A methionine sat on a helix beside an exposed β-strand edge, with an arginine one turn away. This was the site on the target, an esterase from Campylobacterota, against which variants of a 69-residue minibinder were compared.

Target sequence: MILYIHGFKSCGRGNKSRALQSYFGDVVAPDLPPSPSKAIHELEKIIQSSEVDLLVGSSLGGYYATYLGQKYDIKAVLINPSTRPFETLKPYIGWQERFCDEDMFEWKEEYIKELFNYDTNNLKKHLFLVLLQTGDEVLDYRIALKKYENQRRIVEYGGNHRFENIEDYLCMIKRFREGNGSHRSV

Starting binder: MLYLLVFFNMNSKEETEHFIDVDTMPEVYRSFLEVLISFPSYETDNFIVNIFKFMDGEYKLIKKKVFLK

All structures and binding effects here were computed and await experimental testing. The binder's fourth strand paired with target residues R153 to Y157, while its first helix lay against D168, C171, M172 and R175. Below, residues numbered above 69 are the target's, and the rest are the binder's. The baseline means the best design at each stage.

## Mutant 1: F32V, V66E

F32 had rested on M172, and V66 had paired with the V155 backbone. The double mutant's predicted affinity increased, making it the baseline. V32 only grazed M172, while E66 kept the pairing and added packing and a hydrogen bond to Y157. These may have outweighed a lost K63–D168 salt bridge, though neither replacement was tested alone.

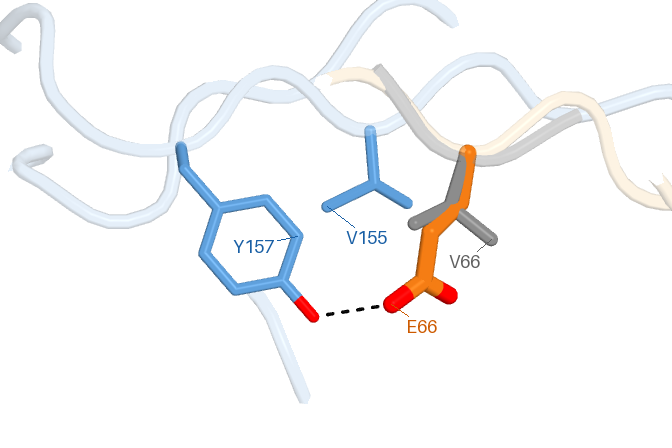
V66E beside V155 and Y157, with the old side chain gray, the new one orange and target residues blue. Dashes in these pictures mark polar contacts in a single prediction; the text goes by what most predictions agree on, which may be fewer bonds.

## Mutant 2: L33E, K65H, L68D

L33 had touched C171, M172 and R175, K65 had bonded to E156 and Y169, and L68 had paired with R153. The modelled affinity exceeded the baseline's, and all three replacements were carried forward. E33 lost C171, H65 lost the E156 salt bridge but kept the Y169 hydrogen bond, and D68 stayed paired. New packing of Y29 against Y169 may have helped.

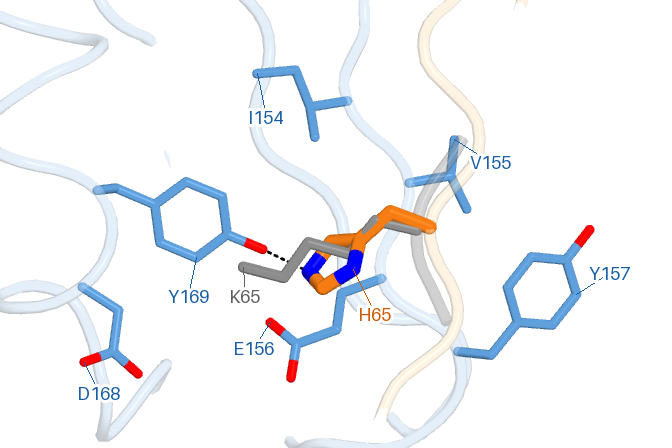
K65H near E156, D168 and Y169.

## Mutant 3: E33W, E66R

E33 had lain against M172 and R175, and E66 had hydrogen-bonded to V155 and Y157. The pair was a predicted loss for binding and was dropped. Both new residues kept those contacts, although K69 left R152. Removing two acids near the target's arginines may have been unfavorable.

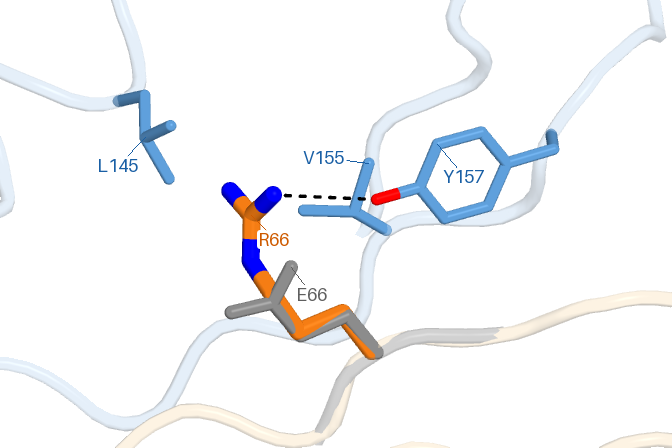
E66R near L145, V155 and Y157.

## Mutant 4: K64A, E66F, D68H

K64, E66 and D68 had paired with the backbones of Y157, V155 and R153, respectively. Computed affinity decreased sharply, and the baseline stood. The strand slipped by two residues, pairing A64 with V155 and F66 with R153, while H68 reached N150. The slip probably explained the packing lost by the binder's helix.

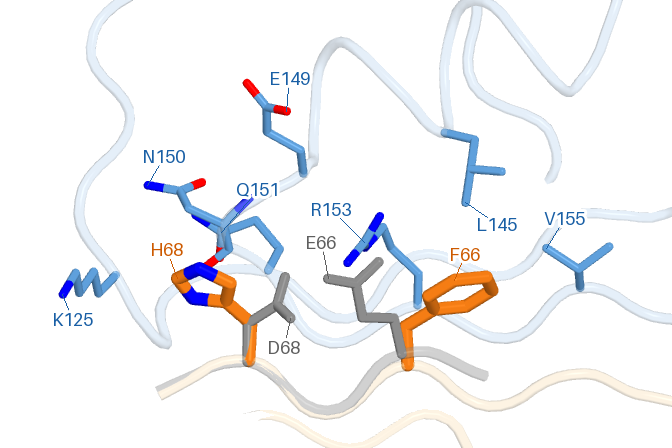
E66F and D68H near L145, N150, R153 and V155, with the old binder overlaid on the new pose.

## Mutant 5: E33I, Y42E

E33 had contacted M172 and R175, while Y42, in a loop, had brushed R152. The expected affinity trailed that of the baseline, which was retained. I33 kept both contacts, but E42 found no stable partner. Losing the neighboring E43–R152 salt bridge may have cost more than a new D68–R153 bridge returned.

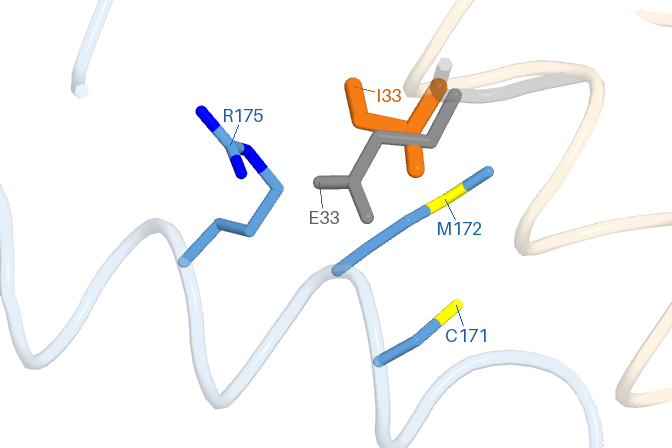
E33I beside C171, M172 and R175.

## Mutant 6: I37T, K64L, D68P

I37 had leaned on R175, while K64 and D68 had paired with Y157 and R153. The set was a large predicted loss and was discarded. The binder could not be placed reliably. Proline lacks an amide hydrogen and may have disrupted strand pairing, though its effect was not isolated.

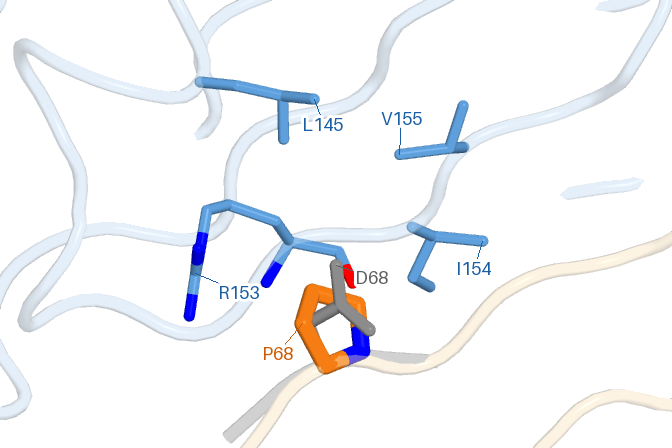
D68P near R153, I154 and V155, overlaid on the baseline pose.

## Mutant 7: H65K, E66H, F67Y

H65 had touched E156 and Y169, E66 had bonded to V155 and Y157, and F67 had nestled against I154 and M172. Modelled affinity fell steeply, leaving the baseline unchanged. Most contacts survived, but K65 made no hydrogen bond to Y169, and Y29 left Y169 and M172. The added hydroxyl of Y67 may also have suited its nonpolar neighbors poorly.

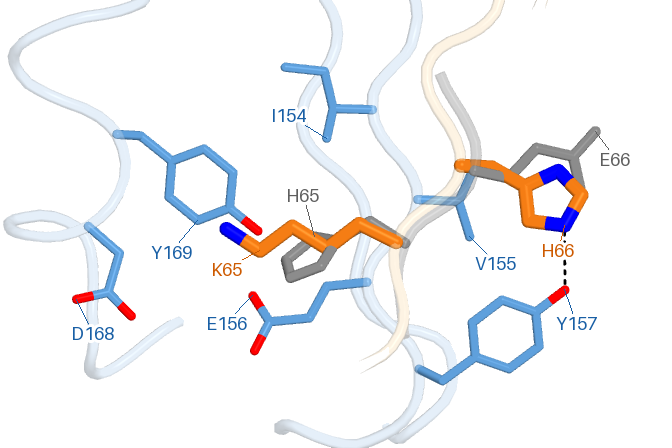
H65K and E66H near V155, E156, Y157 and Y169.

## Mutant 8: E66F, F67Y, D68E

E66 and D68 had paired with V155 and R153, flanking F67 on I154 and M172. Predicted affinity lagged far behind the baseline's, and the set was dropped. The binder docked differently, with F66 on L145 and R153, Y67 on R152, and E68 salt-bridged to R153. As in mutant 4, F66 paired with R153, suggesting that it encouraged a shifted strand.

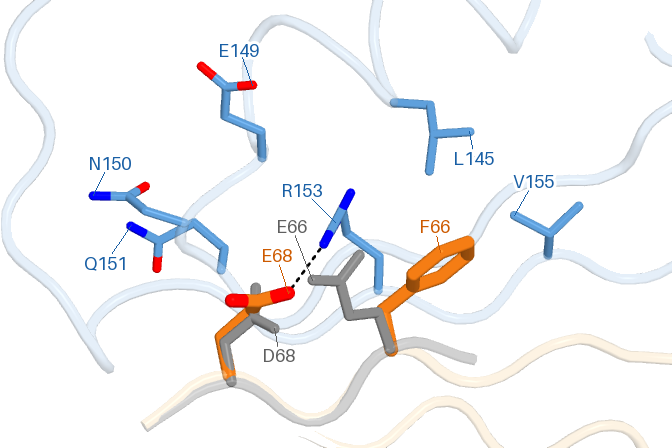
D68E and E66F near L145, N150, Q151 and R153, with the old binder overlaid on the new pose.

## Mutant 9: E33M, K63N, F67Y

E33 had touched M172 and R175, K63 had salt-bridged to E156, and F67 had covered I154 and M172. These replacements were a heavy computed loss and were not kept. No dependable binding arrangement emerged. Losing the K63 charge and making position 67 more polar were both plausible causes.

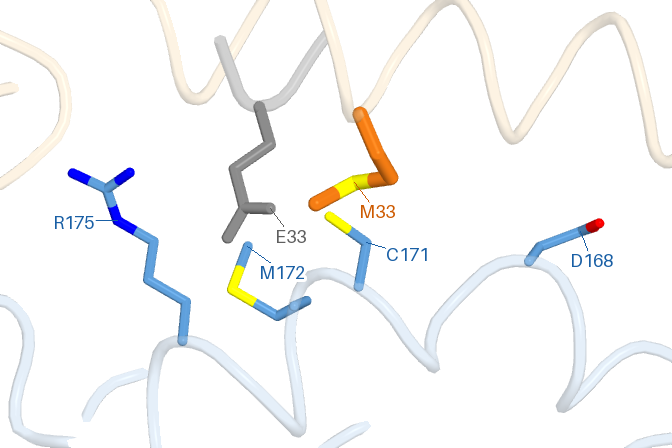
E33M near D168, C171, M172 and R175.

## Mutant 10: I37V

I37 had packed against R175. The mutant's predicted affinity was roughly maintained, and the baseline kept isoleucine. V37 still reached R175, suggesting that the extra carbon mattered little. An E33–R175 salt bridge and a Y42–R152 hydrogen bond appeared without evident benefit.

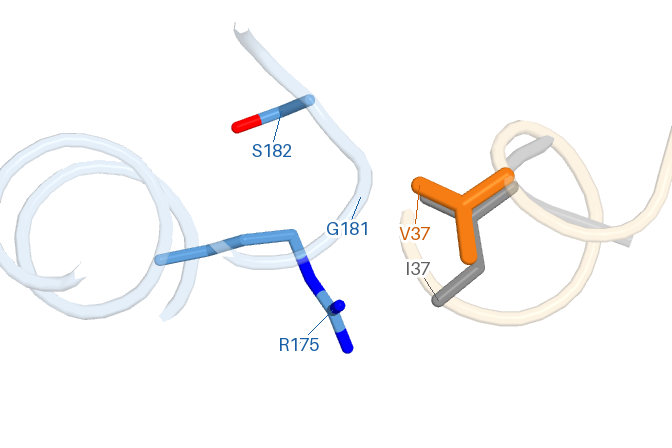
I37V beside R175, G181 and S182.

## Mutant 11: Y29G, E66K, D68K

Y29 had spanned D168, Y169 and M172, while E66 and D68 had lined the target strand at Y157, V155 and R153. Expected affinity fell far short of the baseline's, and nothing was carried forward. The binder's placement became uncertain. Glycine removed an aromatic ring and may have loosened the helix, while R153 may have repelled the lysines.

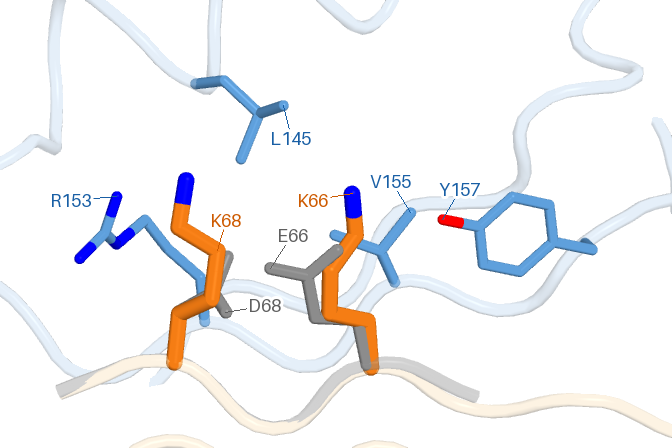
E66K and D68K near R153, V155 and Y157, overlaid on the baseline pose.

## Mutant 12: E33K, D68P

E33 had rested on M172 and R175, and D68 had paired with R153. The combination was a major loss for modelled binding and was set aside. No trustworthy complex was obtained. Proline again may have broken the pairing, and lysine beside R175 could have added repulsion.

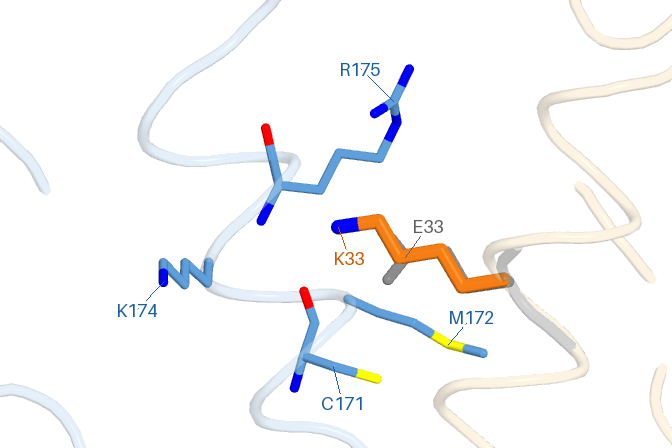
E33K near M172, K174 and R175, overlaid on the baseline pose.

## Mutant 13: V32W

V32 had only skimmed M172. The mutant's computed affinity decreased, so valine stayed. W32 reached I154 and M172, but F67 lost M172 and E66 lost its hydrogen bond to Y157. The bulky ring probably competed with F67 for the same surface.

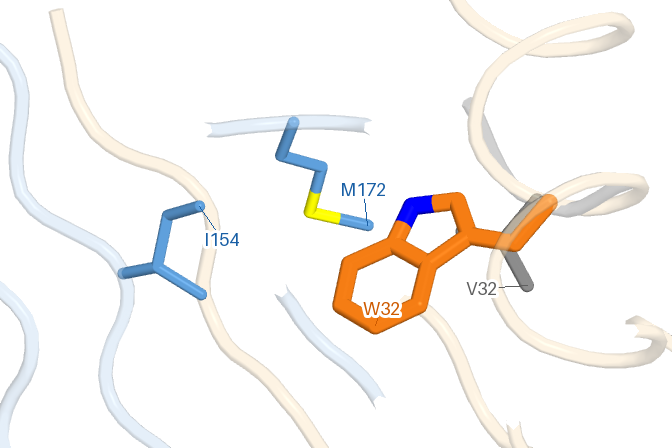
V32W beside I154 and M172.

## Mutant 14: P26K, H65R, F67I

P26 had grazed E167 and D168, H65 had engaged E156 and Y169, and F67 had bridged I154 and M172. Predicted affinity trailed the baseline's by a wide margin, and the set was rejected. K26 made little contact, and R65 bonded to the D168 backbone while resting on Y169. Both I67 and Y29 lacked contact with M172, which likely contributed.

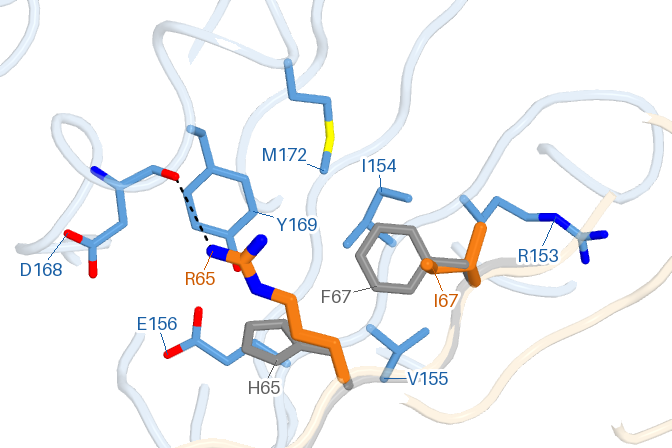
H65R and F67I near I154, D168, Y169 and M172.

## Mutant 15: P26Q, K63G

P26 had lightly touched E167 and D168, and K63 had formed a salt bridge with E156. The pair was a large predicted loss, and the baseline held. Q26 bonded to the E167 backbone, but G63 scarcely reached the target. The binder shifted, parting E33 from M172 and I37 from R175. Glycine may have both removed an anchor and loosened the strand.

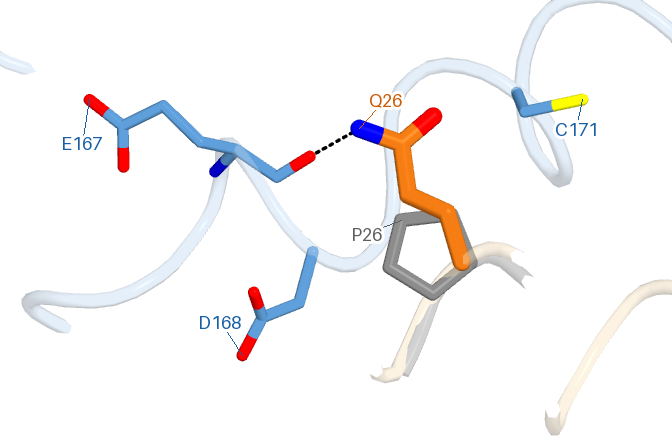
P26Q near E167, D168 and C171, with the old binder overlaid on the new pose.

## Mutant 16: D68L

D68 had paired with and packed against R153. Modelled affinity increased, and this return to the starting leucine entered the baseline. L68 kept both contacts, while the K69–R153 hydrogen bond returned along with E66–Y157 and E33–C171 packing. Leucine probably suited the strand and the arginine's aliphatic stem better, implying that mutant 2 had improved despite L68D.

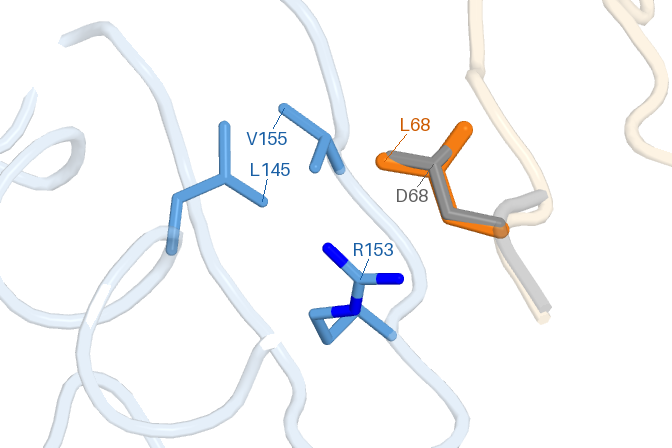
D68L beside L145, R153 and V155.

## The resulting design

Mutant 16 was the best overall, with predicted binding far better than the start's. It carried F32V, L33E, K65H and V66E.

Final binder: MLYLLVFFNMNSKEETEHFIDVDTMPEVYRSVEEVLISFPSYETDNFIVNIFKFMDGEYKLIKKHEFLK

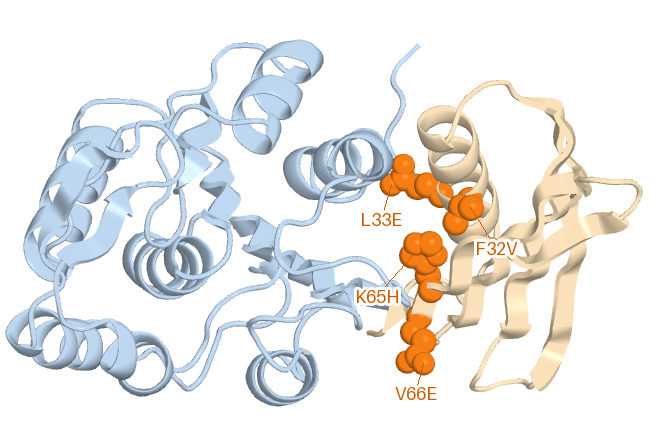
The final complex, with the target pale blue, the binder pale orange and side chains differing from the start as orange spheres.

The predictions favored a binder strand whose positions 64, 66 and 68 paired with target Y157, V155 and R153. The preferred side chains were lysine at 63 for E156, lysine at 64 and glutamate at 66 for Y157, histidine at 65 for Y169, phenylalanine at 67 for I154 and M172, and leucine at 68 for R153. On the binder's helix, they favored tyrosine at 29 across D168, Y169 and M172, a small residue at 32, glutamate at 33 by M172 and R175, and isoleucine or valine at 37. Only positions 32, 37 and 68 were varied alone, so the other preferences were less certain.

The predictions argued against tryptophan at 32, and against combinations containing proline at 68, glycine at 29 or 63, tyrosine or isoleucine at 67, or an aromatic or basic residue at 66.